Interviewer: The target is an HNH endonuclease signature motif containing protein from Nocardioides, possibly just one domain of it.

Target sequence: TKVTIKPVIDLNTNLTTDSYVPSTAIAEQVDLRDRRCVFPFCTRTRTDRDHRIPYDTGGDTGGQTESTNIARLCRGHHRAKTFSTWTYDIPAPGVYVWHSPAGNTLLVDRTAEP

Starting binder: GTRVIDLNAILSPTTTTSFIRLLTRLGKLIRAVTTADDDDDDDDDTTTTTITRLVKVYKRFDQMLSKSPPELRTIQRRYKRIIRTLLRRRRRRQ

Folding the sequences together gives this model.
């Protein structure tokens, strides 16, 4: 007998909310997408939820609370990202493109996980 | 299982820029198509146009990855599955 496991949550949908705190739906989607800290080479599973672009209610360029702007970072890497010029993008579920202060472009590929 | 790929080490600067640009645009188009599937209100012409652009961008992305080092093949396979699923869902709704 073949068993096919389908995701309950569609990781390709961008969920958004008007508040700083992620909705339950966003949190569940992000937790499923990001099984651990998404910083390069990190394996920590206890994480914060990071606003990739900092949340800003005052301008069009500020980050919103949405699936494409929230990711899991352990506390250490969350602080390191906040206080440095590290940036990252999430072009697709499980794929993260990090830009280091030194100019390196590192792709973190979590789509290979069994 | 988790892979960290230094794109600067395996791709030229021009190819790295193109890869990131196509990957980002593909992600935006995938989300736009997925969102349109949930919206009953609008979009015969807009959704069709978005799907056409998604297929064009996907073809360029896939062709680039076929010429790229094997480190990127897992990503290539992932996107192939995503696109096939999205297109299958769209056909069933029509």
């Amino acid at each position: 007998t073949k068993v096919t496991i389908k995701p309950v949550i569609d990781l390709n949908t961008n969920l958004t909310t008007d508040s700083y705190v992620p909705s339950t739906a966003i949190a569940e989607q992000v937790d499923l997408r990001d099984r651990r800290c998404v910083f390069p080479f990190c394996t920590r599973t206890r994480t914060d939820r990071d606003h990739r672009i900092p949340y800003d209610t005052g301008g069009d360029t500020g980050g919103q609370t949405e699936s494409t702007n929230i990711a899991r970072l352990c506390r250490g890497h969350h602080r390191a990202k906040t206080f440095s010029t590290w940036t990252y993008d999430i072009p697709a579920p499980g794929v993260y493109v990090w830009h280091s202060p030194a100019g390196n472009t590192l792709l973190v590929d979590r789509t290979a996980e069994p | 299982g988790t892979r960290v790929i230094d794109l600067n080490a395996i791709l030229s600067p021009t190819t790295t820029t193109s890869f990131i640009r196509l990957l980002t645009r593909l992600g935006k188009l995938i989300r736009a198509v997925t969102t349109a599937d949930d919206d009953d209100d609008d979009d015969d012409d807009t959704t069709t146009t978005t799907i056409t652009r998604l297929v064009k961008v996907y073809k360029r992305f896939d062709q680039m990855l076929s010429k790229s080092p094997p480190e990127l093949r897992t990503i290539q396979r992932r996107y192939k599955r995503i696109i096939r699923t999205l297109l299958r869902r769209r056909r069933r709704r029509q």

Designer: Every structure and outcome here is a computer prediction, with no binding measurements behind it.

Interviewer: Does the binder mutation V4I reduce affinity for the target?

Designer: No, predicted affinity stays about the same. Val4, in the binder's strand, rests against the target's Pro40 and Phe41. Isoleucine keeps both and reaches target Val108, but the extra carbon brings no clear benefit, so valine stays.

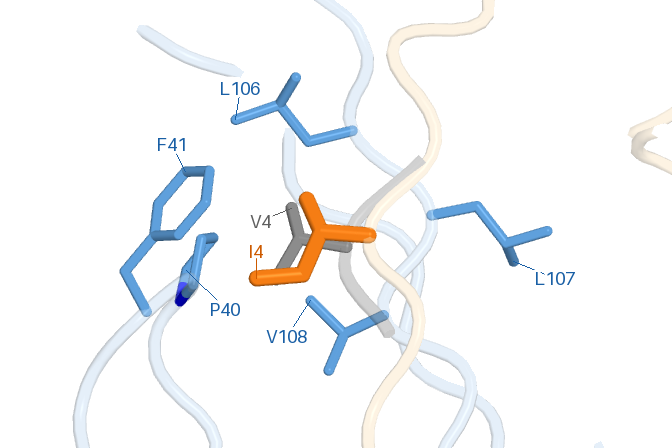
V4I beside target Pro40, Phe41 and Val108, with the old side chain gray, the new one orange and target residues blue. Only one of the repeated predictions is pictured each time, with dashes for its possible hydrogen bonds; the text follows the consensus of the predictions, so the two can differ.

Interviewer: What's your best estimate for I5V: does it strengthen, weaken or preserve binding?

Designer: Preserves it, by this estimate. Ile5 pairs its backbone with target Leu107 and also leans its side chain on it. The shorter valine keeps only the backbone pairing, which suggests that is the more important part. The mutation isn't kept.

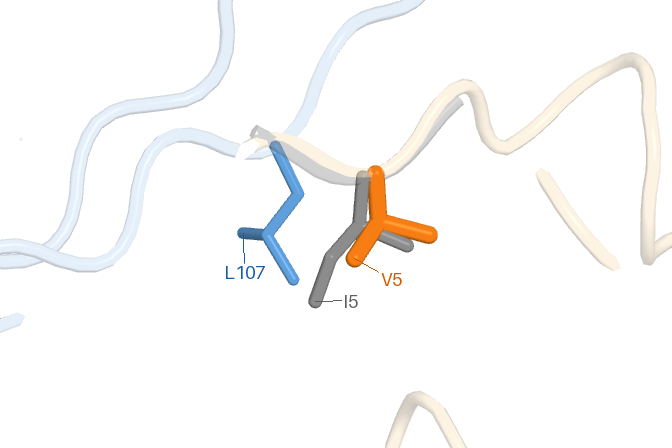
I5V beside target Leu107.

Interviewer: Any binding penalty from G27N?

Designer: None; it's a predicted bonus. Gly27, in the binder's first helix, only grazes target Pro91. Asparagine hydrogen-bonds to that proline's backbone and sits against target Ala92. A short amide probably suits this loop because it can donate to a backbone carbonyl while taking little room. This becomes the current lead.

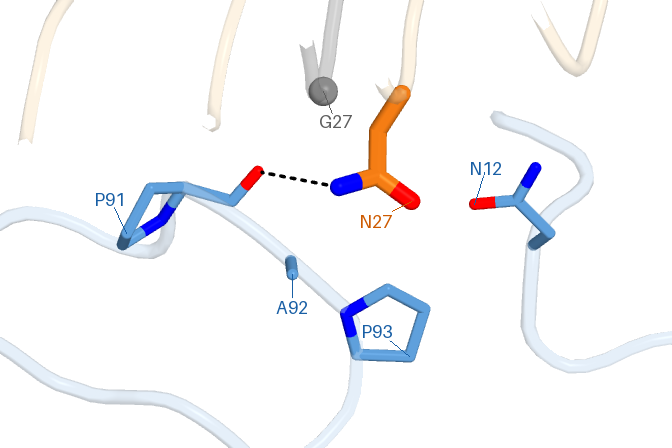
G27N near target Asn12, Pro91, Ala92 and Pro93.

Interviewer: Do I30S and R31L together reduce affinity?

Designer: Yes, the model says they do. Further along that helix, Arg31 hydrogen-bonds to the backbone of target Asn12 and lies against Asn12 and Thr13. Leucine keeps only Thr13, while serine loses Ile30's faint touch on Asn12. A looser hold on this loop may be the cost, and both are dropped.

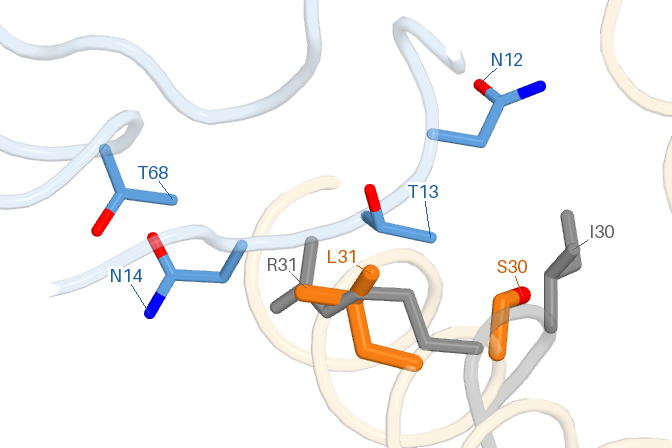
R31L and I30S near target Asn12, Thr13, Asn14 and Thr68.

Interviewer: How would you estimate the effect of T2S, F19H and Y79F?

Designer: They weaken binding, by this estimate. Near the binder's N-terminus, serine trades Thr2's hydrogen bond to target Arg110 for one to Arg36. In the third helix, Phe79 meets target Ala92 more firmly than tyrosine does. In the first, the more polar histidine gives up Phe19's contact with target Leu107. That is a plausible culprit, though it isn't tested alone. The current lead stands.

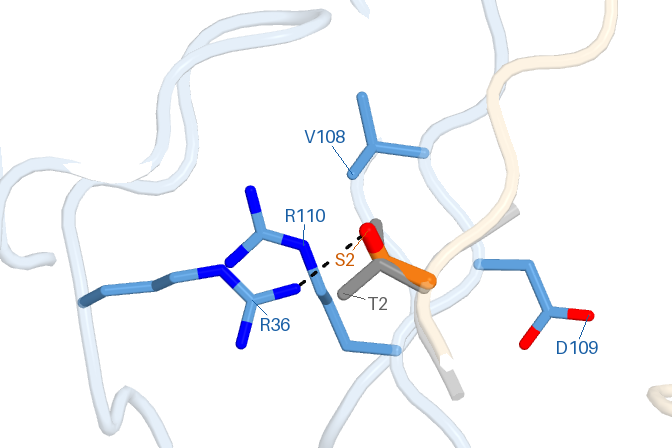
T2S near target Arg36, Asp109 and Arg110.

Interviewer: Any penalty from I5Q with L23Q?

Designer: Yes, a large predicted one, and the model can't place the binder with confidence. In the current lead, Ile5 covers target Leu107, and Leu23, in the first helix, covers target Pro91 and Ala92. Polar amides probably suit these nonpolar surfaces poorly. Neither is kept.

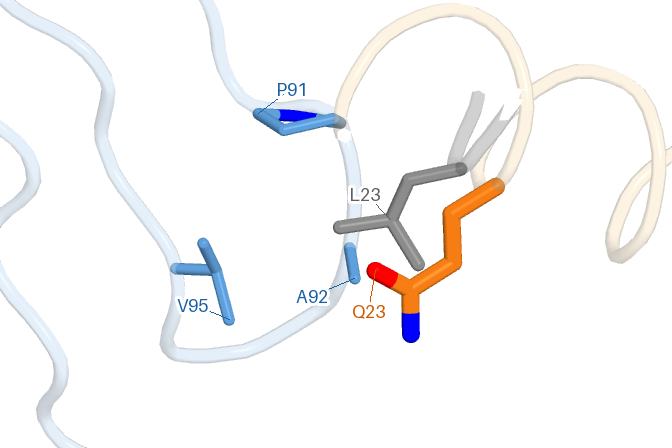
L23Q near target Pro91, Ala92 and Val95, with the variant overlaid on the earlier design's pose.

Interviewer: Do L7S and N27Y reduce affinity?

Designer: Yes, sharply in the prediction. Leu7, just past the binder's strand, pairs its backbone with target Thr105 and nestles against Thr105 and Leu107. Serine loses that hold. Tyr27 reaches target Asn12 and Pro93 but forfeits the hydrogen bond to Pro91, and the binder settles differently. Either loss could matter, and the pair is discarded.

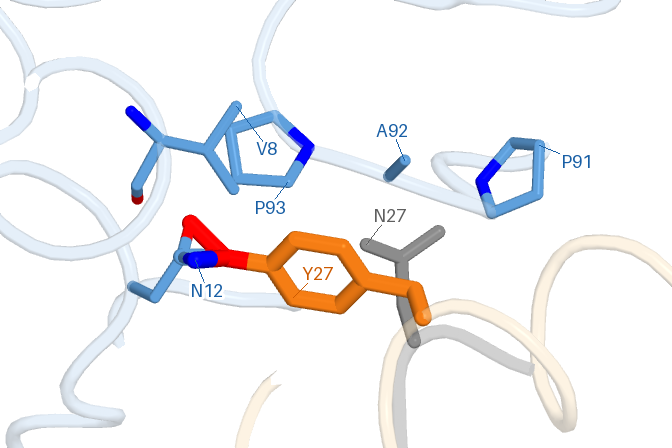
N27Y near target Asn12, Pro91, Ala92 and Pro93.

Interviewer: What's your estimate for D6W, L23I and I30L?

Designer: Weaker predicted binding. In the strand, Trp6 keeps aspartate's contact with target Leu106 and adds Asn104. However, Ile23 holds target Pro91 without Ala92, and Leu30 loses the light touch on target Asn12. The helix may fit less snugly, though the three effects can't be separated. The current lead is unchanged.

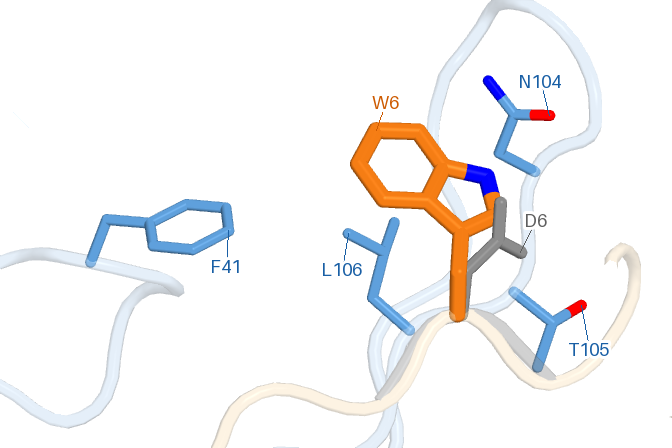
D6W near target Phe41, Asn104, Thr105 and Leu106.

Interviewer: Any penalty from T16R and L87R?

Designer: None; the model gives a bonus. Arg16, early in the first helix, meets target Thr105 as threonine does. Position 87, in the third helix, makes no lasting target contact either way. Binder Asn8 gains hydrogen bonds to target Thr105 and the Gly103 backbone, so the benefit may be indirect. Neither arginine can take sole credit, and both enter the current lead.

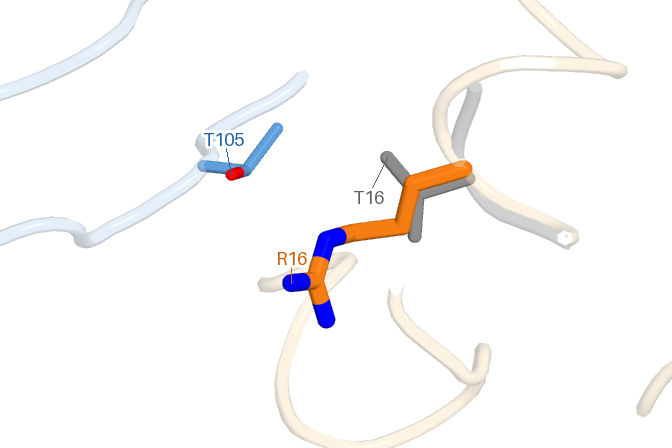
T16R beside target Thr105.

Interviewer: Do I10V, L11M and R31F reduce affinity?

Designer: Yes, predicted affinity falls. Binder loop positions 10 and 11 stay off the target before and after. Phe31 touches only target Thr13, losing arginine's hydrogen bond and its contacts with Asn12 and Asn14. Binder Arg3 also loses its salt bridge to target Asp109. Those losses could explain the drop, but which mutation causes them is unclear. None is kept.

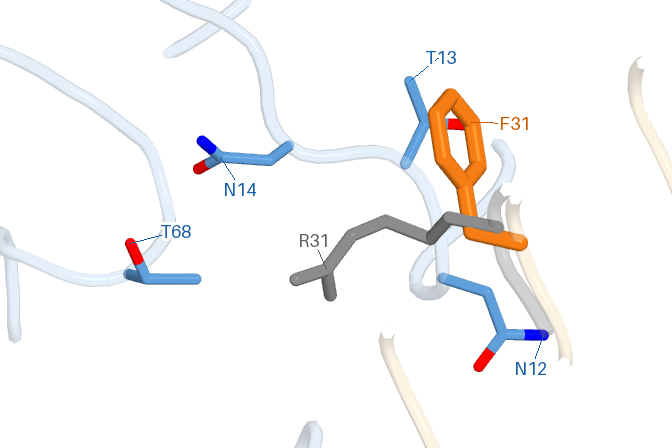
R31F near target Asn12, Thr13, Asn14 and Thr68.

Interviewer: Your best estimate for T2W, I20W and N27W?

Designer: Much weaker binding, by this estimate. Trp2 loses threonine's hydrogen bonds to target Arg36 and Arg110. Trp20, in the first helix, meets target Asp89 and Val97 just as isoleucine does. Trp27 spreads onto target Thr68 and Pro93 but loses the Pro91 hydrogen bond. Bulk seems a poor substitute for well-placed polar groups here, and the current lead stays.

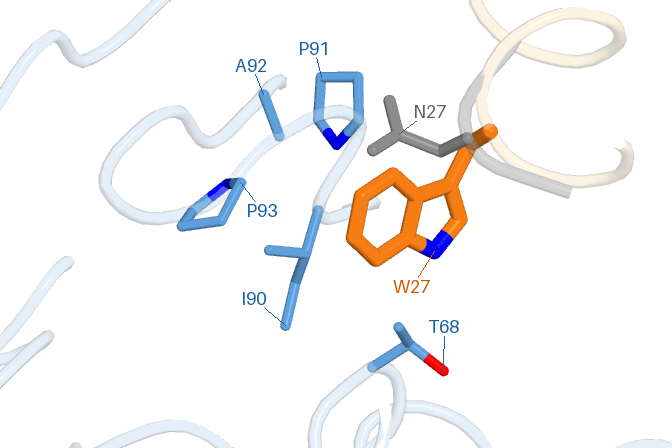
N27W near target Thr68, Pro91, Ala92 and Pro93, with the old binder overlaid on the new pose.

Interviewer: Any penalty from I5D with L7W?

Designer: Yes, a heavy one in the model. Both keep their backbone pairing, and Trp7 adds target Val97. But Asp5 loses the side-chain contact with target Leu107, and binder Asn8 loses its bonds to target Gly103 and Thr105. Valine sheds the same Leu107 contact harmlessly, so I'd suspect the charge beside a nonpolar patch, or tryptophan's bulk. Both are dropped.

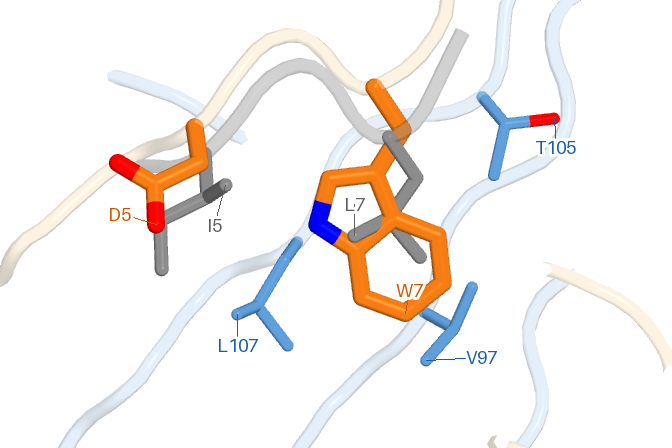
L7W and I5D near target Val97, Thr105 and Leu107.

Interviewer: Do T2I and I5L reduce affinity?

Designer: Yes, that's the prediction. Leu5 keeps both kinds of contact with target Leu107. Ile2 lies against target Thr43 and Arg110, but has no hydroxyl and loses threonine's hydrogen bonds to Arg36 and Arg110. That seems the likelier cause, and the pair isn't kept.

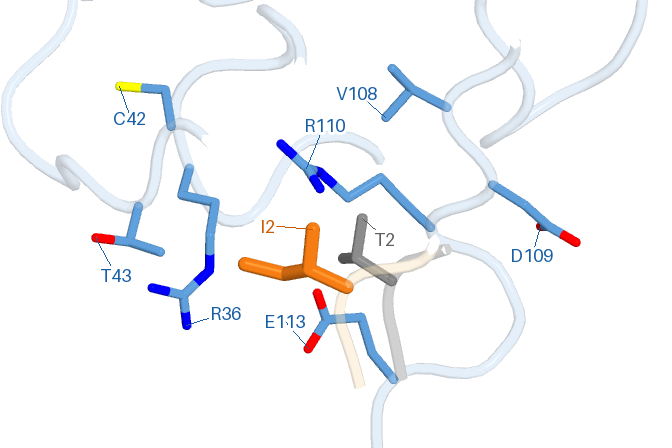
T2I near target Arg36, Thr43, Arg110 and Glu113.

Interviewer: Would you estimate that D38N strengthens, weakens or preserves binding?

Designer: Preserves it, by this estimate. Neither residue at this first-helix position engages the target, which may be why removing the charge matters so little. Aspartate stays.

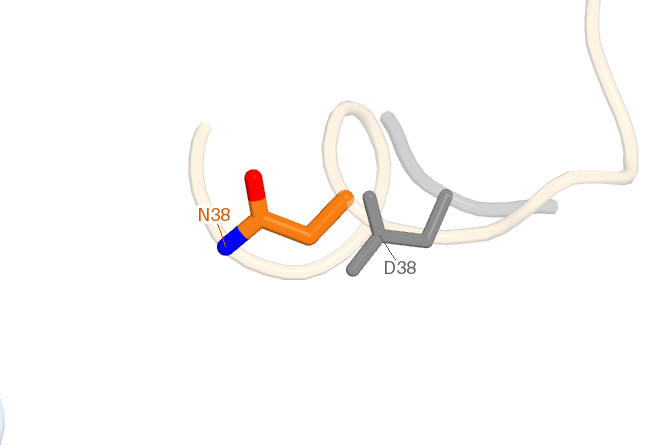
D38N, with no target residue close enough to draw.

Interviewer: Any penalty from T2V, I20F and R31Y?

Designer: Yes, a large computed penalty. Valine has threonine's shape but loses its hydrogen bonds to target Arg36 and Arg110. Phe20 keeps target Val97 and exchanges Asp89 for His99 and Thr105. Tyr31 adds target Thr68 but loses the Asn12 hydrogen bond. Binder Leu23 and Thr24 also slip from target Ala92 and Pro91, so the rings may unseat the helix. All three are discarded.

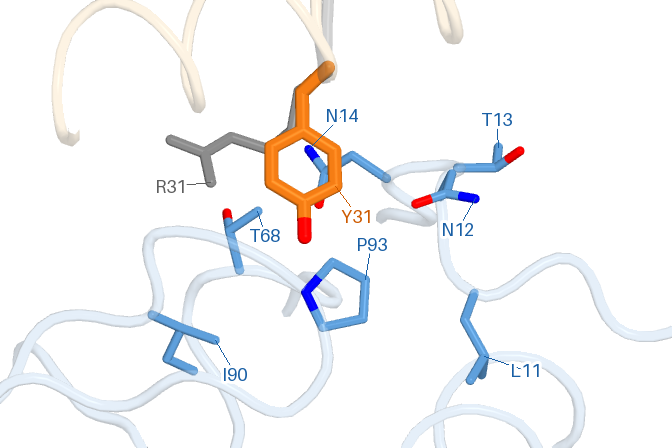
R31Y near target Asn12, Thr13, Asn14 and Thr68, with the old binder overlaid on the new pose.

Interviewer: Does R31F with V33I reduce affinity?

Designer: No, predicted affinity is about level. In this round Phe31 covers target Asn12, Thr13, Asn14, Thr68 and Pro93, perhaps offsetting arginine's lost hydrogen bond. Nearby binder position 33 stays clear of the target with either residue. The current lead stands.

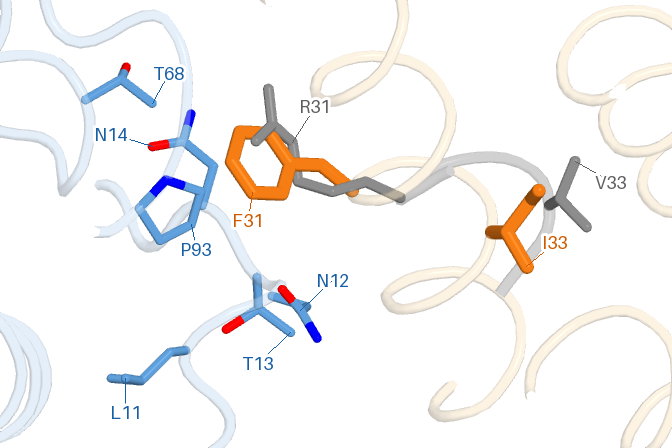
R31F and V33I, with target Asn12, Thr13, Asn14, Thr68 and Pro93.

Interviewer: And your estimate for R31F with Q63R and Y79Q?

Designer: Stronger binding, by this estimate. Phe31 again spreads from the target's Asn12 loop to Thr68 and Pro93. Binder Ile30 now rests against Asn12, and binder Thr34 hydrogen-bonds to its backbone, as Arg31 does in the previous lead. Position 63, in the second helix, remains off the target, and Gln79 only brushes target Ala92, much like tyrosine. Since R31F's outcome varies with its companions, the credit belongs to the combination, which becomes the current lead.

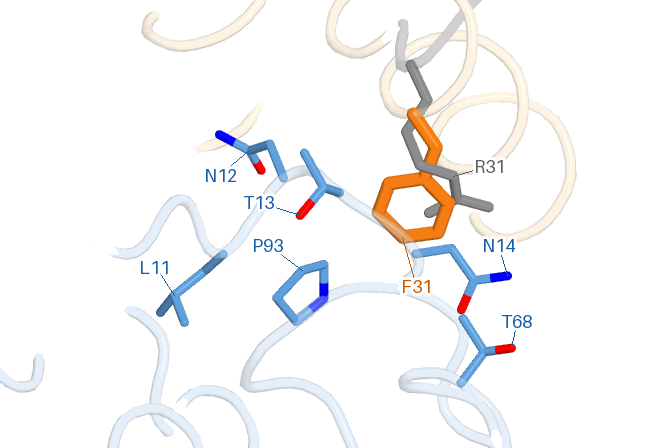
R31F near target Leu11, Asn12, Thr13, Asn14, Thr68 and Pro93.

Interviewer: Any penalty from N8G?

Designer: None predicted, and no bonus either. Asn8, in the loop after the strand, hydrogen-bonds to target Gly103 and Thr105 and touches Asn104, whereas glycine merely skims Thr105. The contacts don't explain this tolerance, and it casts doubt on those bonds as the reason the two arginines help. Asparagine stays.

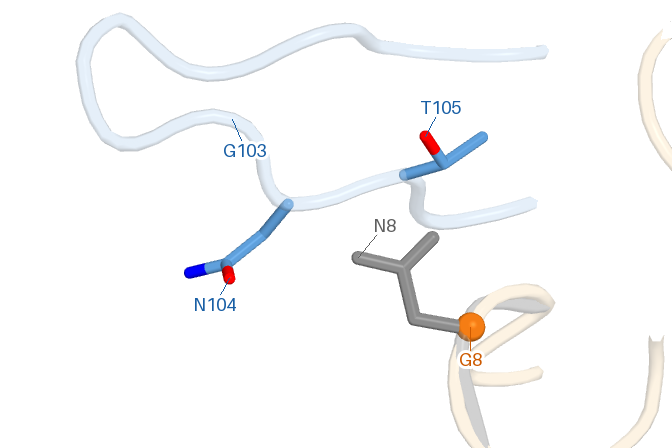
N8G near target Gly103, Asn104 and Thr105.

Interviewer: Do L7A and I82V reduce affinity?

Designer: Yes, severely in the model, which finds no reliable placement for the binder. Alanine removes most of the side chain that covers target Thr105 and Leu107, while valine shortens Ile82, which meets target Asn12 from the third helix. I suspect position 7, since every round that changes it fares far worse, though it never changes alone. Neither is kept.

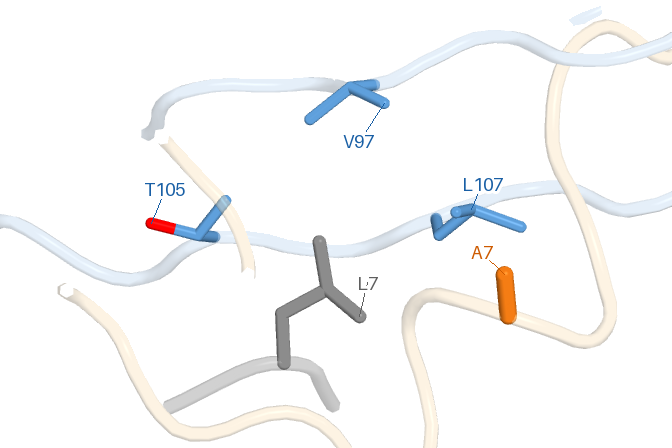
L7A near target Val97, Thr105 and Leu107, with the variant overlaid on the earlier design's pose.

Interviewer: Which design is best overall?

Designer: The one carrying T16R, G27N, R31F, Q63R, Y79Q and L87R. It is predicted to bind far better than the start, with a confidently modelled interface.

Final binder: GTRVIDLNAILSPTTRTSFIRLLTRLNKLIFAVTTADDDDDDDDDTTTTTITRLVKVYKRFDRMLSKSPPELRTIQRRQKRIIRTLRRRRRRRQ

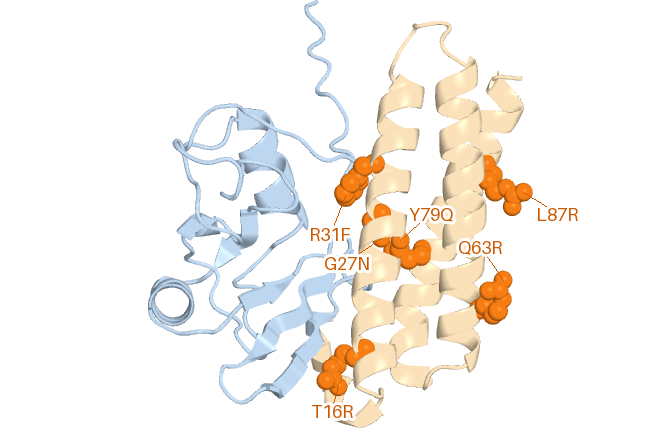
The final complex, with the target pale blue, the binder pale orange and side chains that differ from the start as orange spheres.

Interviewer: What does this target want from a binder?

Designer: The predictions favor a strand whose backbone pairs with target Asp109, Leu107 and Thr105 through binder positions 3, 5 and 7. Arg3 adds a salt bridge to Asp109, positions 4 and 5 accept valine or isoleucine, and leucine looks best at 7. Ahead of the strand, Thr2 offers a hydroxyl to target Arg36 and Arg110.

Along the first helix, they favor nonpolar Phe19, Ile20 and Leu23 against target Leu107, Val97 and Pro91, respectively. Asn27, bonding to the target's Pro91 backbone, is the only gain traced to a single mutation. Phe31, supported by Ile30 and Thr34, can cover the target's Asn12 loop, depending on the surrounding sequence.

The model disfavors designs with polar residues at 5, 19 or 23, nonpolar ones at 2, large rings at 20 or 27, or much smaller or larger side chains at 7. Those warnings come from combined mutations, so each is tentative for its own position.